Substitutions in a minibinder against a Cyanovirin-N domain-containing protein

The target is a Cyanovirin-N domain-containing protein from Didymosphaeriaceae.

Target sequence: MRTTLLLLSTLVAIGFATPVQQAPQPPVSCTGNQKENILVSHDYKFSPTSDTYEICNGLCFDFPAEYNNSISAIDPNDHATQTCTLYECRAGGAGAVVIGNSRVNDLRTLVPNLDKQASSILCSWTG

Starting binder sequence: DELMELIRKFPPGFSERSIKSMREQALEDPENFLEKVKINFEHAGSLKDFEKFEKEFLEIIKKQ

A model of the two together, with the target as the first chain:
Amino acid sequence: MRTTLLLLSTLVAIGFATPVQQAPQPPVSCTGNQKENILVSHDYKFSPTSDTYEICNGLCFDFPAEYNNSISAIDPNDHATQTCTLYECRAGGAGAVVIGNSRVNDLRTLVPNLDKQASSILCSWTG
Amino acid sequence: DELMELIRKFPPGFSERSIKSMREQALEDPENFLEKVKINFEHAGSLKDFEKFEKEFLEIIKKQ
């Protein structure tokens, strides 16, 4: 009986050990003018550190595990026609807050307060 | 809480933490709160719903 439990417990160690959660995935590849960079930070006003991620026009970007529910500042970077929406949930699910193309030095200023709660972003632009 | 119940009616799928933060923000600065919430309604194509939300909100705020 104990032997059976040991053998069955190996299923837990194998399984689909790669659950598709909010963990970082390879960025969705897109061409040239369909790419933009966004700046994210764990820190208000992007100080002392920040990181850049590449996103694609009209495709939801799930934040990598290190930034999921961990962002305090975000800058969608500079496309005059860009509009971005932050989401509490992955895959552009629920909890949508429109930020447009505006640099947000402090996510506490959003309504609702999304400080360290954002899980994904969807940006789109014309061109 | 009358304000909390109003907030729960309109925002799609916010967590309880976010709903509580909206209540606090609404009481602290009602004009800024409405301005920001309006942007979300406009993005969703729901300006008629914002007008209803705004009317009910202002009635609640008058009561203090």
């Amino acid at each position: 009986m104990r032997t059976t439990l040991l053998l069955l417990s190996t299923l837990v160690a194998i399984g689909f050990a790669t659950p598709v959660q909010q963990a970082p995935q390879p960025p969705v590849s897109c061409t040239g003018n369909q790419k933009e960079n966004i700046l994210v930070s764990h820190d208000y006003k992007f100080s002392p550190t920040s990181d850049t991620y590449e996103i694609c026009n009209g495709l939801c970007f799930d934040f990598p595990a290190e930034y999921n529910n961990s962002i305090s500042a975000i800058d969608p970077n500079d496309h005059a026609t860009q509009t971005c929406t932050l989401y509490e949930c992955r895959a552009g699910g629920a909890g949508a807050v429109v930020i447009g193309n505006s640099r947000v030095n402090d996510l506490r200023t959003l309504v609702p307060n999304l400080d360290k709660q954002a899980s994904s972003i969807l940006c789109s632009w014309t061109g | 809480d009358e304000l909390m119940e109003l907030i729960r009616k309109f925002p799609p799928g916010f967590s309880e933490r976010s709903i509580k933060s909206m209540r606090e923000q609404a009481l602290e600065d009602p004009e800024n709160f409405l301005e920001k919430v309006k942007i979300n309604f406009e993005h969703a194509g729901s300006l008629k719903d914002f007008e209803k939300f705004e009317k009910e909100f202002l009635e609640i705020i008058k009561k203090q």

All structures and effects described here come from computational prediction of the interface, not from measurement.

Design 1. Per the model, substituting binder Lys52 to Glu probably does not alter affinity for the target. Position 52 lies in helix 4, and neither side chain makes lasting contact with the target, which may be why reversing the charge matters so little. The starting binder remains the parent sequence, meaning the best so far and the one on which the next design is built.

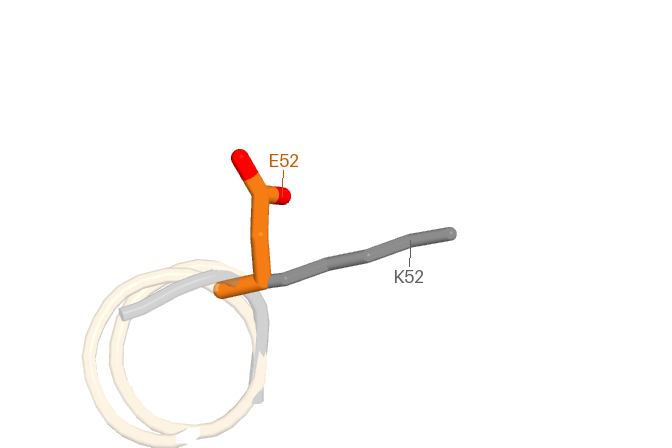
Binder Lys52 to Glu, with the old side chain in gray and the new one in orange; target residues, blue in the close-ups, are too distant to appear here. In every panel, a dashed line is a polar contact in that particular model; the text goes by what most predictions agree on, which may be fewer bonds.

Design 2. Following substitution of Phe14 to Tyr, the binder is predicted to bind the target more strongly. Phe14, in a binder loop, rests against target Gly95, Ala96, Val97 and Pro112. Tyr keeps the ring against Gly95 and Pro112 and adds a hydrogen bond to the backbone of Ala96, while binder Asn40 loses its own bond to that backbone. The gain plausibly comes from combining a flat packing surface with a hydroxyl suited to exposed main chain. This design becomes the parent sequence.

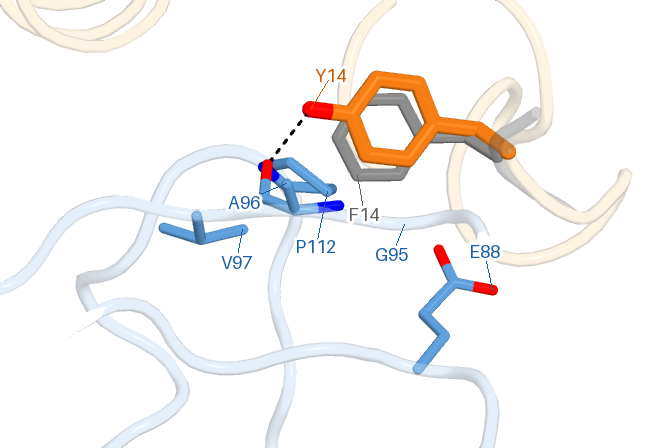
Binder Phe14 to Tyr, with target Glu88, Gly95, Ala96, Val97 and Pro112.

Design 3. The Met22 to Ile variant is expected to bind the target far less tightly than the parent sequence. Met22, in binder helix 2, lies against the nonpolar side chains of target Val111 and Pro112. The variant cannot be placed reliably on the target, so its contacts are unknown. Ile is also hydrophobic, but it branches at the beta carbon, next to the backbone, and may not fit where the flexible Met does. Met22 is retained.

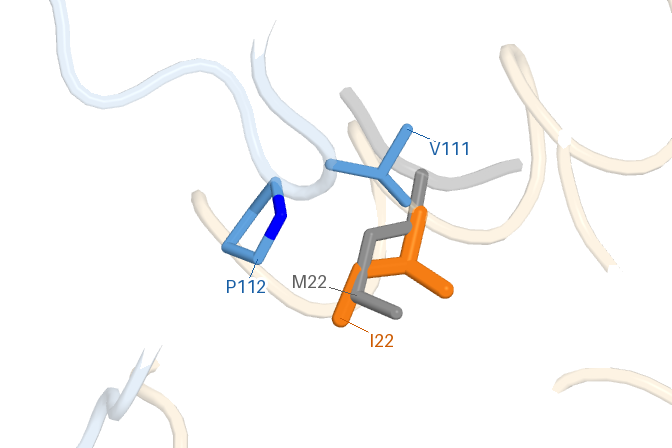
Binder Met22 to Ile, with target Val111 and Pro112.

Design 4. Per the model, substituting Tyr14 to Phe together with His43 to Pro probably lowers affinity for the target. Phe14 contacts target Gly95, Val97 and Pro112 but lacks the hydrogen bond to Ala96. In binder helix 3, His43 lies against target Val98, which Pro only grazes. Design 2 suggests that removing the hydroxyl accounts for at least part of the loss. Proline may also disturb the helix, but its separate effect is unknown. Neither substitution is kept.

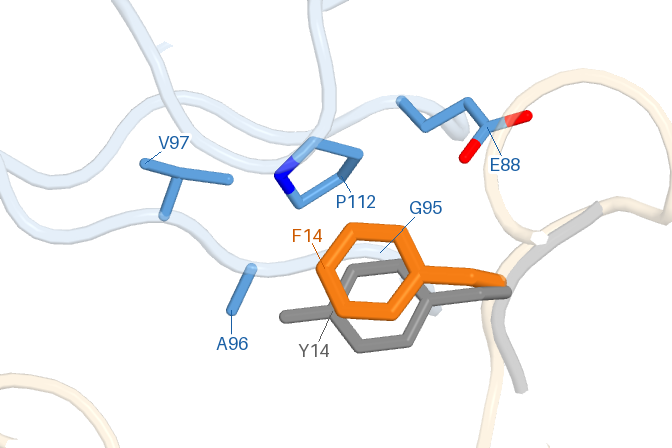
Binder Tyr14 to Phe, with target Glu88, Gly95, Ala96, Val97 and Pro112.

Design 5. Following substitution of Tyr14 to His, the binder is predicted to bind more weakly. His touches target Gly95, Ala96 and Pro112 but does not reproduce the hydrogen bond from Tyr to the Ala96 backbone. Although the imidazole ring is both aromatic and polar, it is probably too short to put a donor where the Tyr hydroxyl sits. The parent sequence keeps Tyr14.

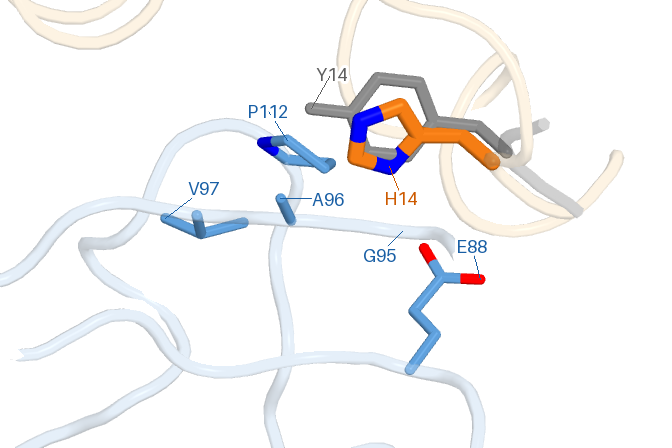
Binder Tyr14 to His, with target Glu88, Gly95, Ala96, Val97 and Pro112.

Design 6. The Ser18 to Thr variant should, by prediction, bind much less tightly than the parent sequence. Ser18, in binder helix 2, hydrogen-bonds to target Glu88 and sits against Pro112. Thr keeps both interactions and adds a bond to target Gln117. Farther along the helix, however, binder Ser21 loses its bond to the target Asn113 backbone, and binder Met22 loses contact with target Val111. The extra methyl group may shift the helix, so that a local gain costs more elsewhere. Ser18 is retained.

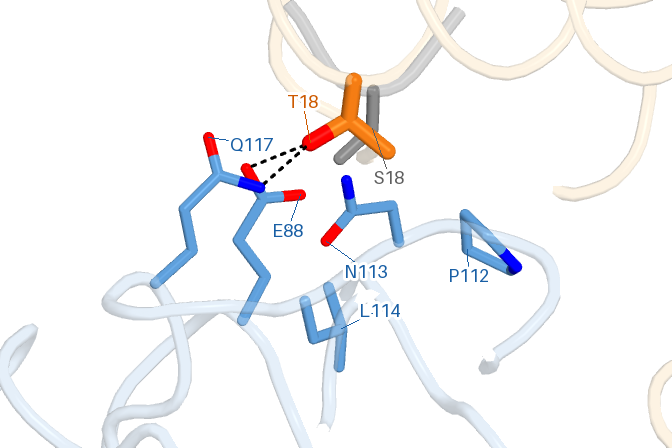
Binder Ser18 to Thr, with target Glu88, Pro112, Asn113, Leu114 and Gln117.

Design 7. Per the model, combining Tyr14 to Arg with Gln25 to Trp probably lowers affinity sharply. In the parent sequence, Tyr14 engages target Gly95, Ala96 and Pro112, while Gln25 in helix 2 hydrogen-bonds to the target Leu110 backbone and touches Val111. No reliable bound arrangement emerges for the variant. Either the loss of the ring at 14 or the bulk of an indole at 25 could be responsible, and the two cannot be separated. Both substitutions are dropped.

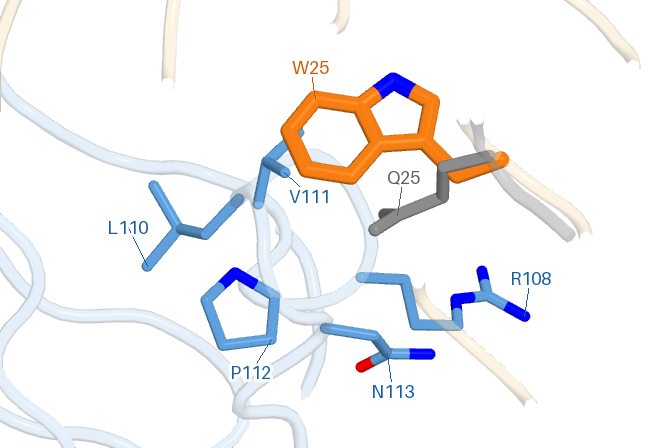
Binder Gln25 to Trp, with the variant laid onto the parent's pose beside target Arg108, Leu110, Val111, Pro112 and Asn113.

Design 8. Following substitution of Arg17 to Thr, the binder is expected to bind about as strongly as before. Arg17, in binder helix 2, hydrogen-bonds to the backbone of target Asn113 and Asp115 and leans on Gln117. Thr keeps only the Gln117 contact. The lost bonds appear to contribute little, perhaps because they barely repay the cost of ordering and desolvating a long, charged side chain. The parent sequence is unchanged.

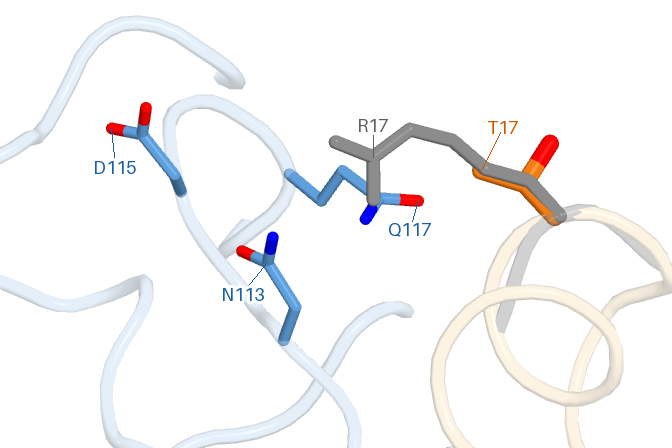
Binder Arg17 to Thr, with target Asn113, Asp115 and Gln117.

Design 9. The Tyr14 to Leu variant is predicted to bind less tightly than the parent sequence. Leu still touches target Gly95, but the contact with Pro112 and the bond to Ala96 are gone. The backbone of neighboring binder Ser15 also loses its hydrogen bond to target Glu88. Hydrophobicity alone thus seems insufficient here, and the ring may help to seat the surrounding loop. Tyr14 stays.

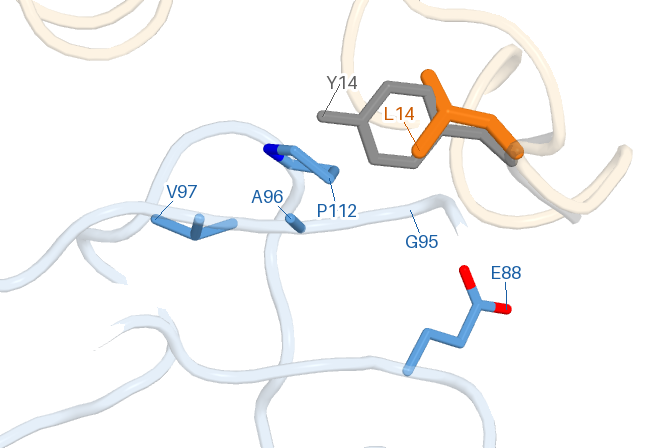
Binder Tyr14 to Leu, with target Glu88, Gly95, Ala96, Val97 and Pro112.

Design 10. Per the model, substituting Tyr14 to Glu and Ser15 to Arg probably causes a large drop in affinity. In the parent loop, Tyr14 meets target Gly95, Ala96 and Pro112, and Ser15 bonds to target Glu88 through both backbone and side chain. The variant's placement is too uncertain to assign contacts. Glu would bring a charge to a largely nonpolar patch, and Arg, though opposite in charge to Glu88, may be too long to mimic Ser. The loss cannot be assigned to either alone, and neither is kept.

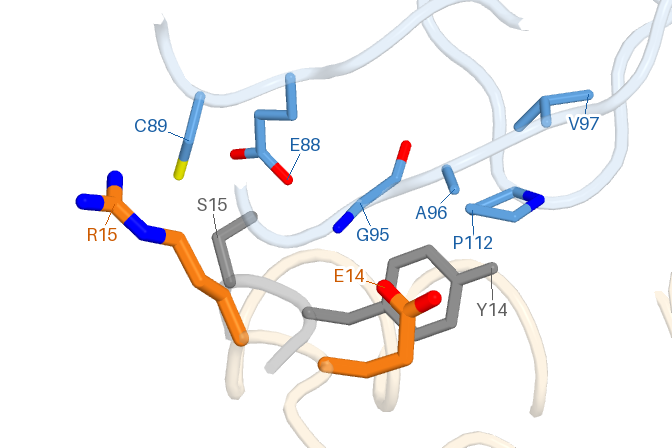
Binder Tyr14 to Glu and Ser15 to Arg, with target Glu88, Cys89, Gly95, Ala96, Val97 and Pro112.

Design 11. Following substitution of Ser18 to Leu and Lys52 to Glu, the binder is predicted to bind more weakly. Position 52 again has no persistent contact, and its substitution is neutral in design 1, so Leu18 is the likely cause. Leu fits against target Glu88, Pro112 and Leu114 but cannot form the hydrogen bond that Ser makes to Glu88. As with Thr18, binder Ser21 loses its bond to the target Asn113 backbone. Both replacements may displace the helix, although the larger penalty with Thr suggests that shape matters as well as size. The parent sequence stands.

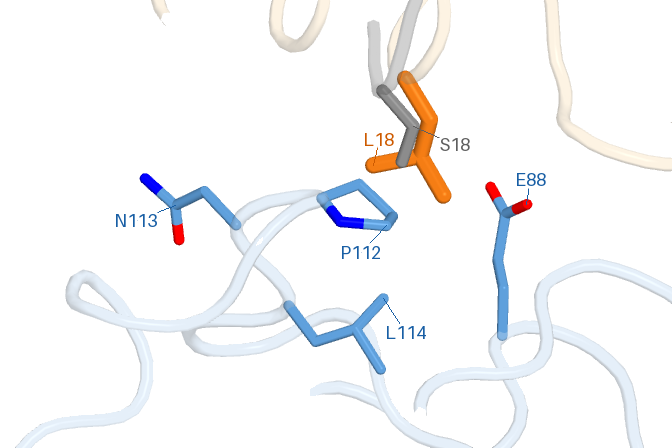
Binder Ser18 to Leu, with target Glu88, Pro112, Asn113 and Leu114.

Design 12. The variant carrying Ser21 to Asn and Gln25 to Trp is expected to bind far less tightly than the parent sequence. Ser21 and Gln25 tie binder helix 2 to the backbone of a target loop, at Asn113 and Leu110 respectively. The variant yields no dependable complex, possibly because larger side chains prevent this close approach. Trp25 is shared with design 7, which makes it suspect, but neither design isolates it. Both substitutions are discarded.

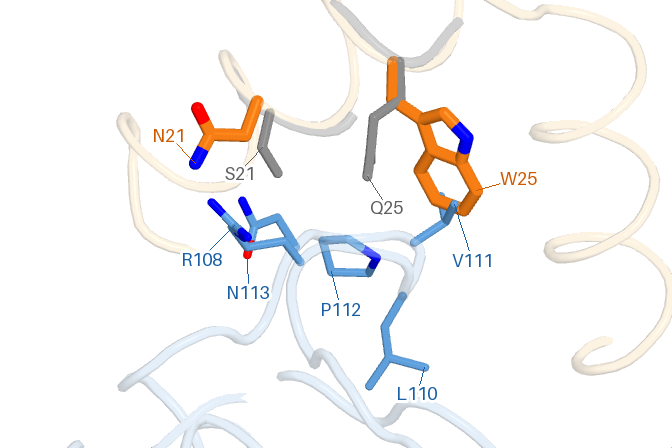
Binder Ser21 to Asn and Gln25 to Trp, laid onto the parent's pose beside target Arg108, Leu110, Val111, Pro112 and Asn113.

Design 13. Per the model, substituting Asn40 to Asp probably lowers affinity for the target. Both side chains hydrogen-bond from binder helix 3 to the backbone of target Val98, so the contacts do not explain the result. One possibility is that a carboxylate is more costly than a neutral amide to remove from water and hold against this strand. Asn40 is retained.

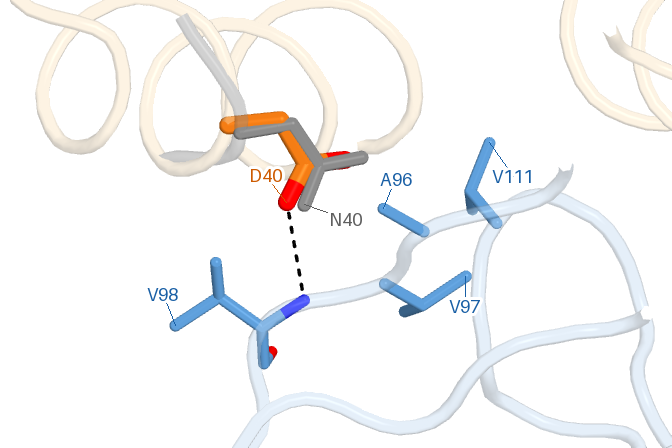
Binder Asn40 to Asp, with target Ala96, Val97, Val98 and Val111.

Design 14. Following substitution of Arg17 to Gln, predicted binding is about as strong as before. Like Thr in design 8, Gln stays against target Gln117 and gives up the bonds to the Asn113 and Asp115 backbone. Two different neutral replacements now suggest that neither these bonds nor the positive charge is needed. The parent sequence keeps Arg17.

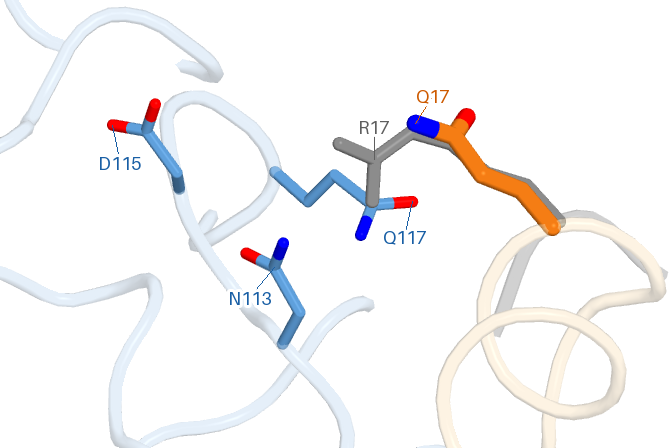
Binder Arg17 to Gln, with target Asn113, Asp115 and Gln117.

Design 15. The variant carrying Gly13 to Glu and Lys20 to Arg should, by prediction, bind more tightly than the parent sequence. In the binder loop, Gly13 only brushes target Ala94 and Gly95, whereas Glu13 forms a backbone-to-backbone hydrogen bond with Gly95. Because that bond does not use the carboxylate, replacing the flexible Gly may help by settling the loop. Position 20, in helix 2, has no stable target contact as Lys or Arg, but a contribution from it cannot be excluded. Both substitutions enter the parent sequence.

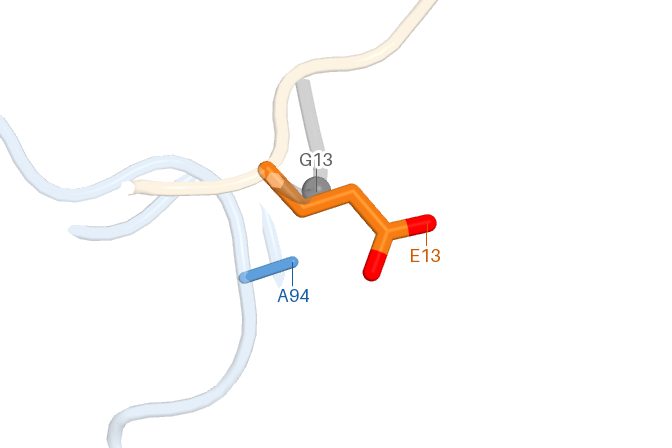
Binder Gly13 to Glu, with target Ala94.

Design 16. Per the model, substituting Asn32 to Ile probably leaves affinity unaltered. Asn32, in binder helix 3, makes only marginal contact with target Val111, and Ile makes none that persists. The added hydrophobic surface apparently finds no partner at this edge of the interface. The substitution is not carried forward.

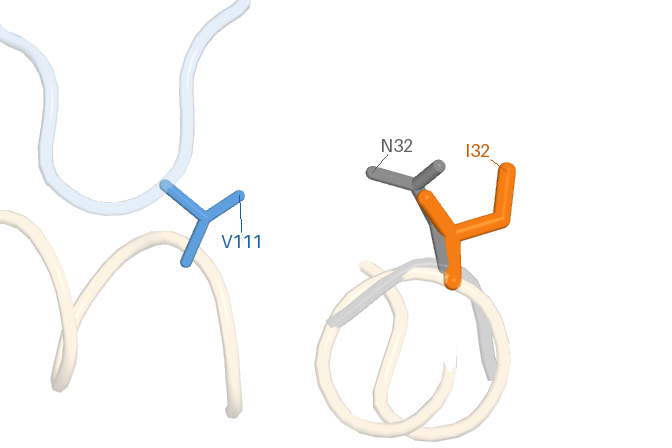
Binder Asn32 to Ile, with target Val111.

Design 17. Following substitution of Ile19 to Lys, the binder is predicted to bind more strongly. Neither residue at this helix 2 position contacts the target consistently, although nearby binder Ser21 gains a packing contact with target Asn113. The effect is presumably indirect: an unbranched side chain may suit the helix better, but the contacts do not establish a cause. Lys19 is kept.

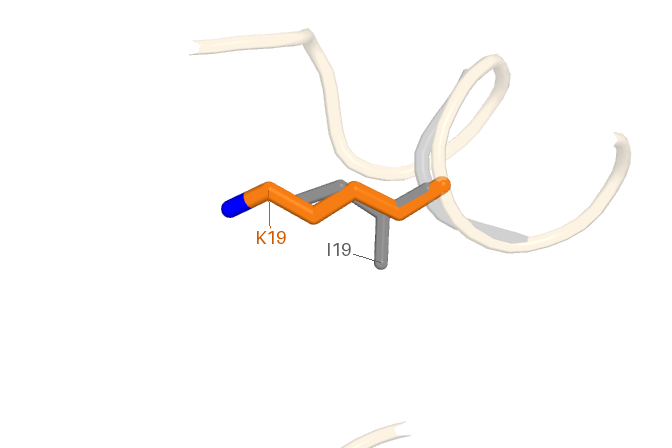
Binder Ile19 to Lys, with no target residue near enough to be drawn.

Design 17 is the best overall, carrying Gly13 to Glu, Phe14 to Tyr, Ile19 to Lys and Lys20 to Arg. It is predicted to bind far more strongly than the starting binder, and its interface is modelled with confidence.

Final binder sequence: DELMELIRKFPPEYSERSKRSMREQALEDPENFLEKVKINFEHAGSLKDFEKFEKEFLEIIKKQ

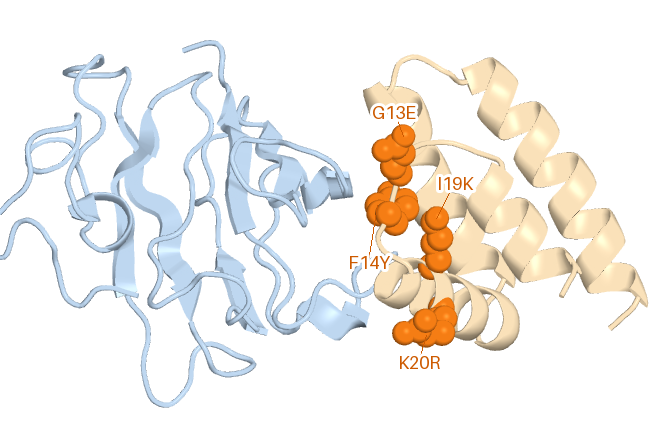
The whole final complex, with the target in pale blue, the binder in pale orange and the side chains that differ from the start as orange spheres.

The predictions favor a binder that hydrogen-bonds to the target's exposed backbone and to Glu88 while covering Val98, Val111 and Pro112. In the binder loop, they prefer Tyr14, whose ring lies on target Gly95 and Pro112 and whose hydroxyl reaches Ala96, over Phe, His or Leu. On either side of it, the Glu13 backbone pairs with target Gly95 and Ser15 bonds to target Glu88.

In binder helix 2, the favored residues are a small, polar Ser18 facing target Glu88 and a flexible, nonpolar Met22 against target Pro112. Binder Ser21 and Gln25, never varied alone, bond to the target backbone at Asn113 and at Arg108 and Leu110, respectively. In helix 3, the neutral amide of Asn40 bonds to the backbone of target Val98 and Val111. Around it, binder Phe33 and Lys36 cover Val111, and binder Ile39 and His43 cover Val98.

Binder positions 17, 32 and 52 tolerate the substitutions tried, and Lys is favored over Ile at 19 despite making no steady contact. The predictions argue against Thr or Leu at 18, Ile at 22 and Asp at 40. With less certainty, because these appear only in pairs, they also argue against a charge at 14, Arg at 15, Asn at 21, Trp at 25 and Pro at 43.